Mutations in a minibinder designed against peptidase M24

The starting design was a 65-residue minibinder with three helices, modelled against peptidase M24 from Thermoproteota, whose sequence here may represent a single domain. All structures and binding effects were computed rather than measured, and the predictions may be mistaken.

Target sequence: MRHSLLKKLASLVEEKGGCGAVVSSEANVFYFTGFRGPGHLVYDRDSGSYTLLVPALEYLRAKHALEEEGLLGRIELAAFAPYGLPGGLELDSQGDYKLVYGRLGDIIVSMLPKGCRLLVDTDSLALYKRLASTYNVEEAGDVIADMRAVKEPWEIERMEEAAAIAEAALNTALYSIDAGVSEADIAAMIEYEMRRRGASDHSFPPIVAFGENTVYPHAEPSPRRVMGYEPQPVLIDLGAVYKGYCSDMTRTAMEGAREEFRRVAEAVHEATYTAIDAIEPGVTSHEVYEAARRVLASHGLDKYFIHSLGHGVGIEIHEKPRVSYKSETKLREGMVVTVEPGVYIPGKFGVRIEEMVLVTQRGARLLTRYPSVLW

Starting binder sequence: RRHARAFRRFARRAEEKAERRGAGRFGRLALRFLLQYAQETFDAMNLTPEEYQEALDRFYRRYFD

Predicted structure:
């Protein structure tokens, strides 16, 4: 529930000795308010009040979002209009809009005590500079990213549904692959199926690769690459967005798989679940990465494993923490990460198997539930 | 094999659905492993017959509806 998140923001401001916060990145505005779009959440410590400022064109959509979250009244909503709208008084006089005139930075300054410490999350240099001219600005984006890395139970429920949608779409995709079907046909079907099942979007453009195209970790699905009659591998990487939360999963399949493919696929499978088995609170991202890498090295395949093992997932497809050789981040209960070792053999094929994993008190729980052996 | 009859009915429904969809060789591959996955998962859960049937029905709706 987002009320608990608003309380965490207030606690952060108090802990830092701040007078308030301004949250402006789209992901973090969504995190605290449920509104997806251009917005600015202003917290005033003195009054304990929250105001969401949006461009006038977004006002009604933002109002609807706050109503859906049960936050209307807890968060005051206002539109800002730097130059005024043509007929702006008429709109305001009908009571459909709450308008505040002025430049965004000036409006925010009018809402907060001057000369104090202000926590600011923004991608706008102009807004940052305006606030820094009046406040002792402390960057808040990284600390909020740390908050987002640890999921509330209701966030996990949304991610579980996003995973279920992706799994169903993957299943439909595999059923639809036959001679003459292109990579692009399957990518389009995945996007259609995810939306039909309740996703608002894909979390990233689907990756669909046949045969030798599987050597490209981020292969672009082509309308000209079609499934033939000979055995060849298929790699599908997909994810759905459900109520603002992402899923991410990969499967590699091969009907009629030959021995070389089976050996590589079995090694990647072993690496995947060995790394997952290493996950528990307090383990470092590096240790989880090394668990997978050592399995691949024992098969002589580590030279073909050319990317991070995984990443955090949530509102954004890529969040904290990164699961890589260089990361010493300790995993914590409530984090959701991907585990996705991949091996890409130039001129032959690639294999990637990817799960979303919740860090639990006792280890790890799979959020993606689909057969991982498909050869 | 406490649940063998319920699982056989479920598997038959899933196989019939795959045939109606015109599943190719990748579809038949996926079906084989999906049925194995369902059986292994639900047999390990020590479910009553009613709970087992409900688990199968939810699983069917997820992948075959």
């Amino acid at each position: 529930m987002r009320h608990s998140l608003l309380k965490k923001l207030a606690s952060l401001v108090e802990e830092k000795g701040g007078c308030g916060a301004v949250v402006s990145s789209e992901a973090n505005v969504f995190y605290f308010t449920g509104f997806r779009g251009p917005g600015h959440l202003v917290y005033d410590r003195d009054s304990g009040s929250y105001t969401l400022l949006v461009p006038a064109l977004e006002y009604l959509r933002a109002k609807h979002a706050l109503e859906e979250e049960g936050l209307l009244g807890r968060i005051e909503l206002a539109a800002f209009a730097p130059y005024g709208l043509p007929g702006g008084l008429e709109l305001d006089s009908q009571g459909d809009y709450k308008l505040v005139y002025g430049r965004l930075g000036d409006i925010i300054v009018s809402m907060l005590p001057k000369g104090c410490r202000l926590l600011v999350d923004t991608d706008s240099l102009a807004l940052y500079k305006r606030l820094a001219s009046t406040y002792n600005v402390e960057e808040a984006g990284d600390v909020i990213a740390d908050m987002r890395a640890v999921k509330e139970p209701w966030e996990i429920e949304r991610m579980e549904e996003a995973a279920a949608i992706a799994e169903a779409a993957l299943n439909t995709a595999l059923y639809s692959i036959d001679a003459g079907v292109s990579e692009a046909d399957i990518a389009a079907m995945i996007e259609y199926e995810m939306r039909r099942r309740g996703a608002s979007d894909h979390s990233f453009p689907p990756i669909v690769a046949f045969g030798e195209n599987t050597v490209y970790p981020h292969a672009e699905p082509s309308p000209r690459r079609v499934m033939g009659y000979e055995p060849q591998p298929v790699l599908i990487d997909l994810g759905a967005v459900y109520k603002g939360y992402c899923s991410d999963m990969t499967r590699t399949a091969m009907e009629g798989a030959r021995e070389e493919f089976r050996r590589v696929a079995e090694a990647v499978h072993e690496a995947t679940y060995t790394a997952i088995d290493a996950i528990e609170p307090g383990v470092t991202s590096h240790e989880v990465y090394e668990a997978a890498r050592r399995v691949l090295a024992s098969h002589g395949l580590d030279k073909y494993f050319i990317h991070s093992l995984g990443h955090g997932v949530g509102i954004e497809i890529h969040e904290k923490p990164r699961v890589s050789y260089k990361s010493e981040t300790k995993l914590r209960e409530g984090m959701v990460v991907t585990v996705e070792p991949g091996v890409y053999i130039p001129g032959k094929f690639g294999v990637r198997i990817e799960e979303m994993v919740l860090v639990t008190q006792r280890g790890a729980r799979l959020l993606t539930r689909y057969p991982s052996v498909l050869w | 094999r406490r649940h063998a009859r319920a699982f056989r009915r479920f598997a038959r429904r899933a196989e019939e659905k795959a045939e109606r969809r015109g599943a190719g060789r990748f579809g038949r591959l996926a079906l084989r492993f999906l049925l194995q996955y369902a059986q292994e998962t639900f047999d390990a859960m020590n479910l009553t017959p009613e709970e087992y049937q409900e688990a199968l029905d939810r699983f069917y709706r997820r992948y075959f509806d």

The binder's second helix supplied most of the interface. Its Phe26 sat among target Ile177, Met227, Val234, Ala253, Met254 and Glu255, and its Arg25 formed a salt bridge with Glu255. Binder Gly27 and Ala30 lay against the target's Leu174–Tyr175 segment, while Leu29, Phe33, Leu34 and Tyr37 covered the loop from target Arg369 to Leu374. From the third helix, binder Arg62 and Tyr63 reached target Glu167. Each variant was compared with the working design, meaning the best design found up to that point.

Variant 1. The mutations were A23G/R62M, and the predicted hold on the target was looser. Binder Ala23, in the loop before the second helix, had rested on target Tyr175, which glycine only grazed. Met62 lay against target Ala164 and Glu167 but, being uncharged, could not keep arginine's salt bridge to Glu167. The backbone hydrogen bond from binder Gly27 to target Leu174 also disappeared. Either mutation could have been responsible, and neither was kept.

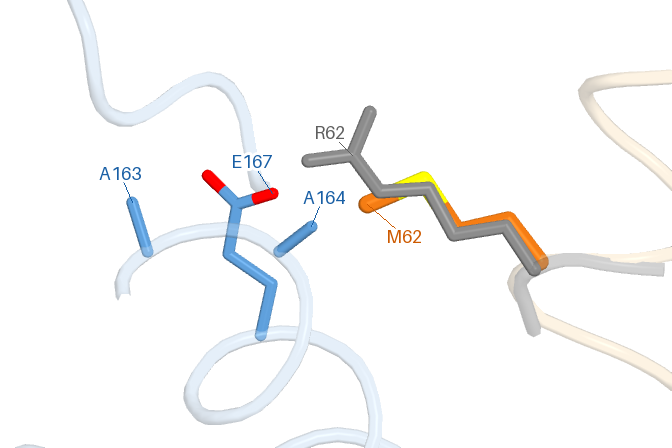
R62M near target Ala163, Ala164 and Glu167, with the old side chain in gray, the new one in orange and target residues in blue. The close-ups each come from a single predicted structure, whose polar contacts are dashed; the description keeps to bonds found in a majority of the models.

Variant 2. The L34Y/R61K variant was predicted to perform far worse than the working design. The model could not place it reliably, so its contacts were unknown. Binder Leu34 had packed against target Tyr370 and Pro371, whereas Arg61 had only brushed target Arg197. A larger, polar ring at position 34 seemed the likelier cause, although the mutations were not separated. The starting design remained in use.

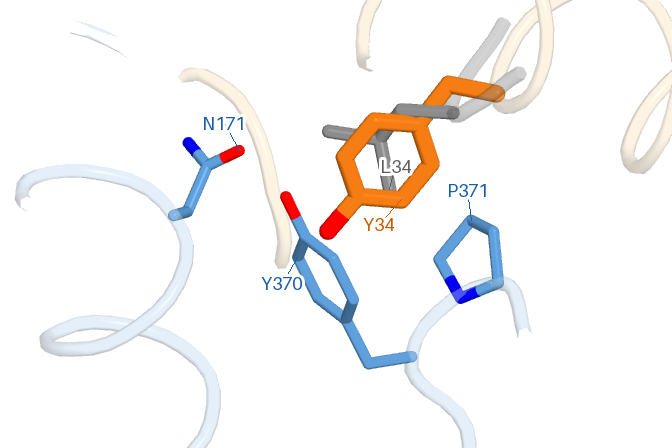
L34Y beside target Asn171, Tyr370 and Pro371.

Variant 3. For predicted binding, L31S/R62K was beneficial. Binder Leu31, on the second helix, had made little contact with target Tyr175, but the small, polar serine hydrogen-bonded to it. Lys62 preserved the salt bridge to target Glu167 and added packing on Ala164, though the backbone hydrogen bond to Arg197 was lost. A new polar contact alongside a retained charge pair plausibly explained the gain. Both mutations entered the working design.

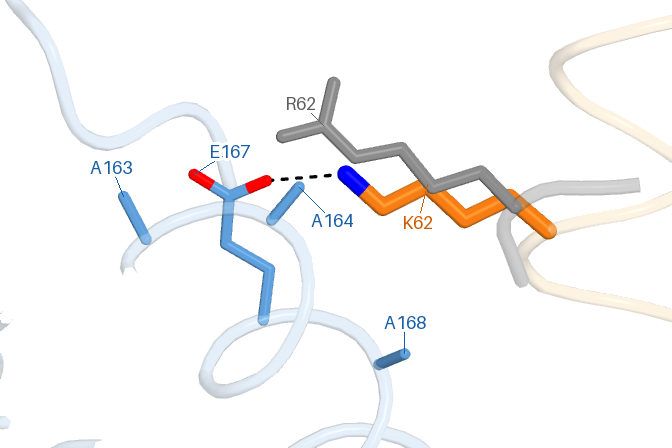
R62K beside target Ala163, Ala164, Glu167 and Ala168.

Variant 4. With A30F/K62L, predicted affinity fell sharply. No dependable binding arrangement emerged. Binder Ala30 had fitted against target Leu174 and Tyr175, where a phenyl ring may have been too large to let the helix settle. Leucine at position 62 also removed the charge that had paired with target Glu167. The variant was discarded.

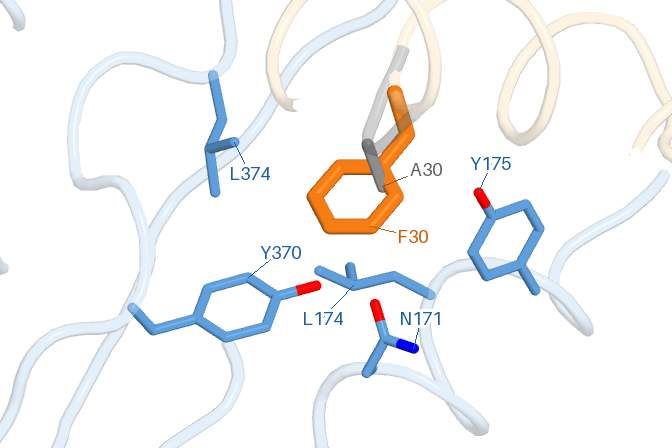
A30F among target Asn171, Leu174, Tyr175, Tyr370 and Leu374.

Variant 5. R32G/K62R was predicted to make a much poorer binder. Its position on the target was uncertain. Binder Arg32 had made no lasting target contact, and arginine at position 62 had paired with target Glu167 in the starting design, so the earlier contacts did not explain the result. Glycine tends to destabilize helices and may have weakened the middle of the main binding helix. The working design was unchanged.

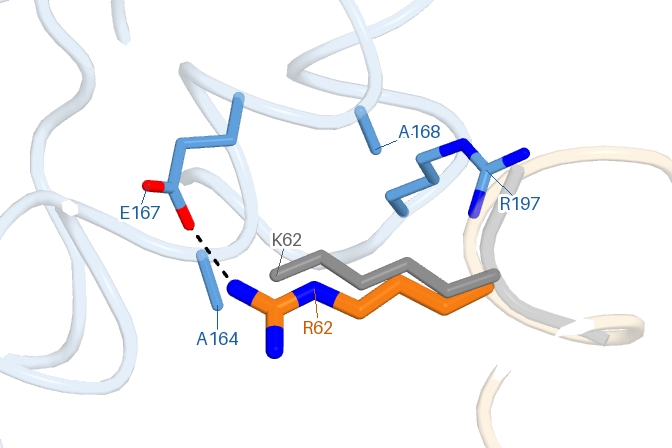
K62R near target Ala164, Glu167, Ala168 and Arg197.

Variant 6. The mutations were L29W/K62Y, and the modelled hold became far looser. Binder Leu29 had packed on target Glu255 and Leu374. Tryptophan extended to Ala253, Met254 and Trp375 as well, but binder Phe26 lost its contacts with Ala253 and Met254, suggesting that the two rings competed for space. Tyr62 hydrogen-bonded to the backbone of target Ala164 and Ile165 but gave up the Glu167 salt bridge. The added contacts apparently did not compensate, and both mutations were dropped.

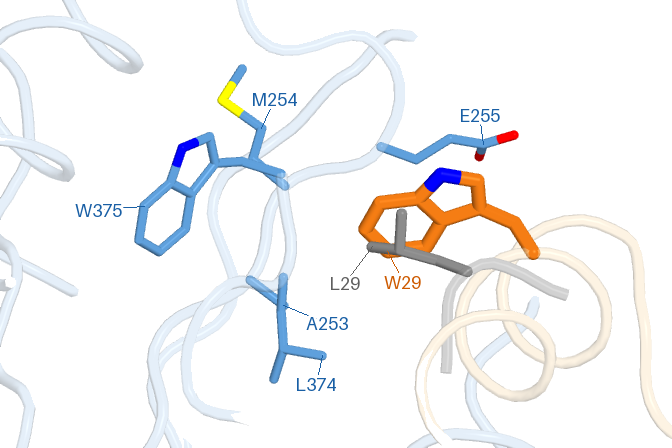
L29W against target Ala253, Met254, Glu255, Leu374 and Trp375.

Variant 7. Against the target, the A18S/G27L variant was computed to perform far worse than the working design. It could not be positioned with confidence. Binder Ala18, on the first helix, had only skimmed target Tyr175. Gly27, however, had come close enough to target Leu174 for a hydrogen bond between their backbones, an approach that a leucine side chain could have obstructed. Neither mutation was retained.

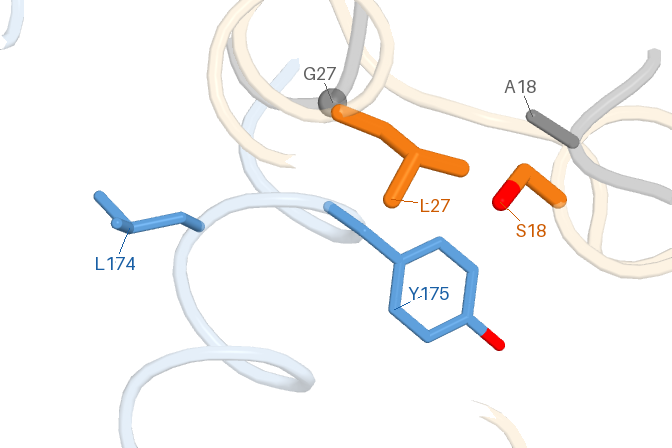
G27L and A18S near target Leu174 and Tyr175.

Variant 8. F26Y/F33A had a favorable effect on predicted binding. Binder Tyr26 kept most of phenylalanine's packing, including that on target Ile177, Met227 and Val234, and added hydrogen bonds to the backbone of Gln232 and Glu255. This largely nonpolar pocket thus offered polar partners for a hydroxyl group. Binder Phe33 had covered target Pro371, Val373, Leu374 and Trp375, whereas alanine reached only Pro371. The new hydrogen bonds may have outweighed that loss, but the separate effect of F33A was unknown. Both mutations were carried forward.

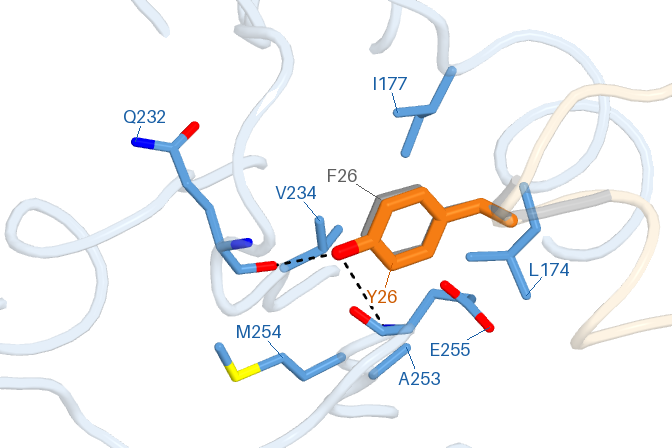
F26Y among target Leu174, Ile177, Gln232, Val234, Ala253, Met254 and Glu255.

Variant 9. With E15Y/Y37H, affinity was expected to decrease. Binder position 15, on the first helix, made no persistent target contact as either residue. Tyr37 had packed on target Arg369, Tyr370 and Pro371. The smaller histidine packed only on Pro371 and hydrogen-bonded to the Arg369 backbone, while binder Tyr63 lost its own bond to that backbone. The decline could have reflected this exchange or an effect of Tyr15 on the binder's fold. The variant was set aside.

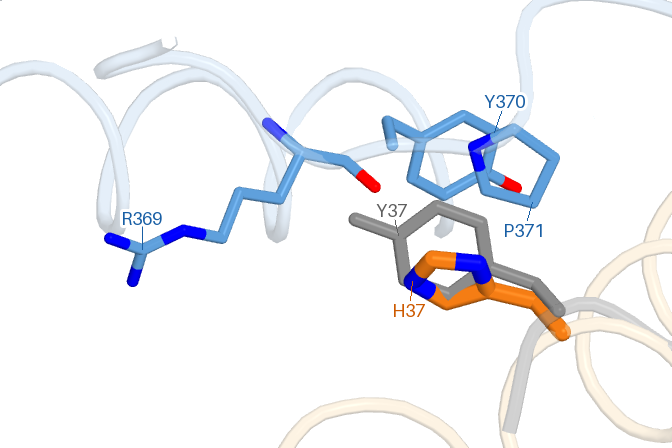
Y37H beside target Arg369, Tyr370 and Pro371.

Variant 10. L34Y/Y37F/Y63F was predicted to leave the binder much weaker. Binder Tyr34 touched target Pro371 but lost leucine's contact with Tyr370, while Phe37 packed as tyrosine had. Phe63 stayed against target Glu167, Asn171 and Tyr370 but, lacking a hydroxyl, no longer bonded to the Arg369 backbone. L34Y had now appeared in two poor variants, which cast suspicion on it without isolating it. None of these mutations was kept.

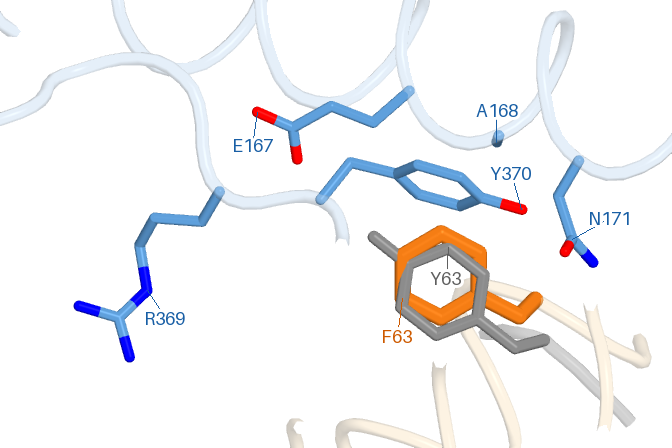
Y63F among target Glu167, Ala168, Asn171, Arg369 and Tyr370.

Variant 11. The mutations were Y26L/L34F/K62R, and the computed hold was much looser. Binder Leu26 lost tyrosine's hydrogen bonds and its packing on target Met227 and Met254, probably leaving the pocket underfilled. Phe34 added contact with target Asn171, but binder Tyr37 lost contact with Tyr370. Arg62 paired with target Glu161 instead of Glu167. The pocket losses offered the clearest explanation, although any of the mutations could have contributed. The working design stood.

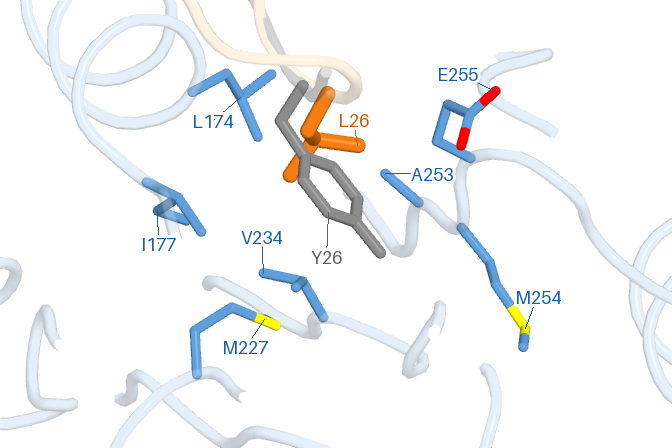
Y26L among target Leu174, Ile177, Met227, Val234, Ala253, Met254 and Glu255.

Variant 12. The A18V/G27D/F64L variant fell far below the working design in predicted performance. All three new binder side chains packed on target Tyr175, which Ala18 and Phe64 had scarcely reached. However, Asp27 lacked glycine's backbone hydrogen bond to target Leu174, binder Ala23 left Tyr175, and binder Arg25 lost its salt bridge to target Glu255. As with G27L, a side chain at position 27 may have displaced the start of the helix. The variant was rejected.

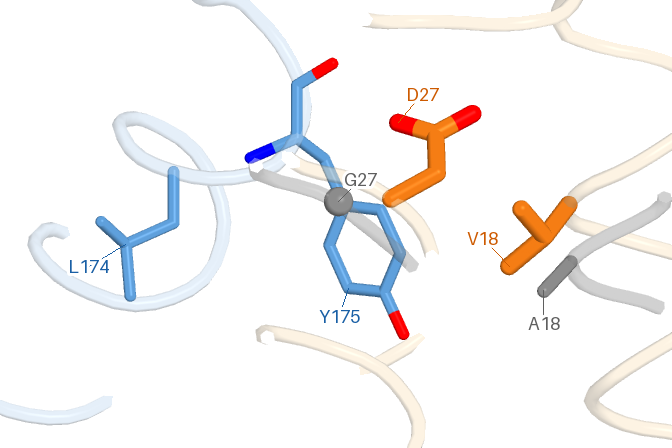
G27D and A18V near target Leu174 and Tyr175.

Variant 13. A14V/R21L/Y37H was predicted to be beneficial for binding. Binder Val14 made marginal contact with target Tyr175, where alanine had made no steady contact, and Leu21 replaced arginine against the same residue with a wholly nonpolar side chain. His37 again bonded to the target Arg369 backbone in place of binder Tyr63, which now hydrogen-bonded to target Glu167. Binder Lys62 gained packing on Glu167 and a backbone bond to target Arg197. Because Y37H had also appeared in a poorer variant, the first-helix mutations probably accounted for the difference between the two. All three entered the working design.

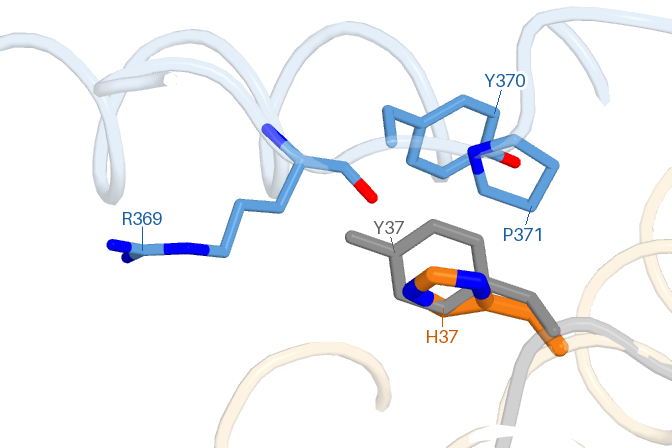
Y37H next to target Arg369, Tyr370 and Pro371.

Variant 14. With A23F/R61H, predicted affinity dropped steeply. Binder Ala23 had packed on target Tyr175, but phenylalanine made no stable target contact, perhaps because the ring did not fit beside the loop. Position 61 remained only marginally in touch with target Arg197. Small contact gains along the second helix and the loss of binder Tyr63's packing on target Ala168 did little to explain the size of the decline. Neither mutation was adopted.

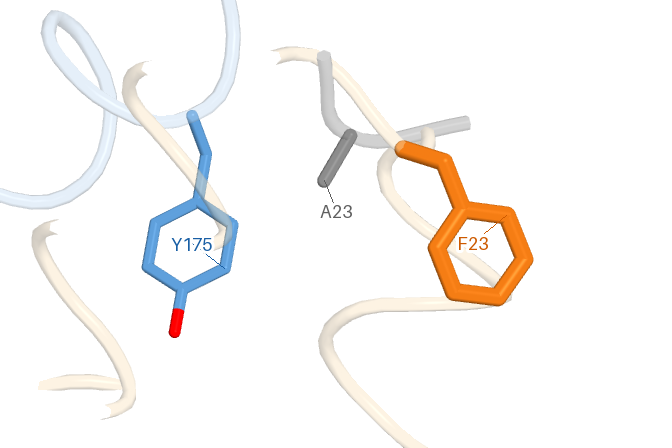
A23F near target Tyr175.

The best design was variant 13, which carried A14V/R21L/F26Y/L31S/F33A/Y37H/R62K. Its predicted binding was far better than that of the starting design, and its interface was modelled with confidence.

Final binder sequence: RRHARAFRRFARRVEEKAERLGAGRYGRLASRALLQHAQETFDAMNLTPEEYQEALDRFYRKYFD

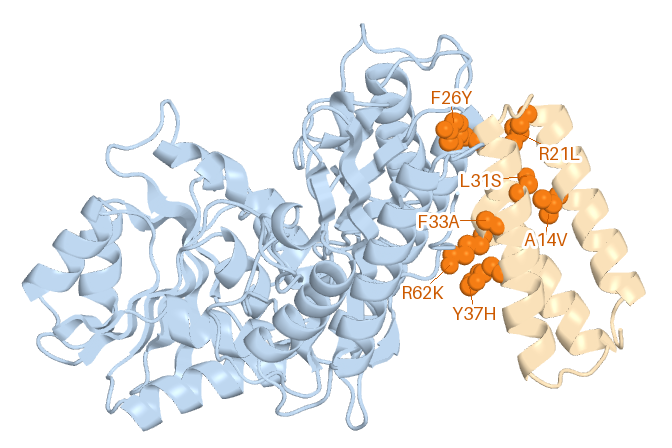
The final complex, with the target in pale blue, the binder in pale orange and side chains that differ from the start as orange spheres.

Since mutations were always tested together, the preferences at individual positions remained inferences. The predictions favored a tyrosine at binder position 26, filling the pocket around target Ile177, Met227 and Val234 and hydrogen-bonding to the backbone of Gln232 and Glu255. Around target Leu174 and Tyr175, they favored a close fit, with glycine at binder position 27, alanine at 23 and 30, serine at 31 and leucine at 21. Along the target's Arg369–Leu374 loop, leucines suited binder positions 29 and 34, while alanine at 33 and histidine at 37 were compatible with improvement. The target's acidic residues were best met by positive charges, with binder Arg25 at Glu255 and Lys62 at Glu167, the latter supported by binder Tyr63. The predictions disfavored variants with a side chain at binder position 27, aromatic rings at 23, 29, 30 or 34, leucine at 26, an uncharged residue at 62, or glycine in the middle of the binding helix.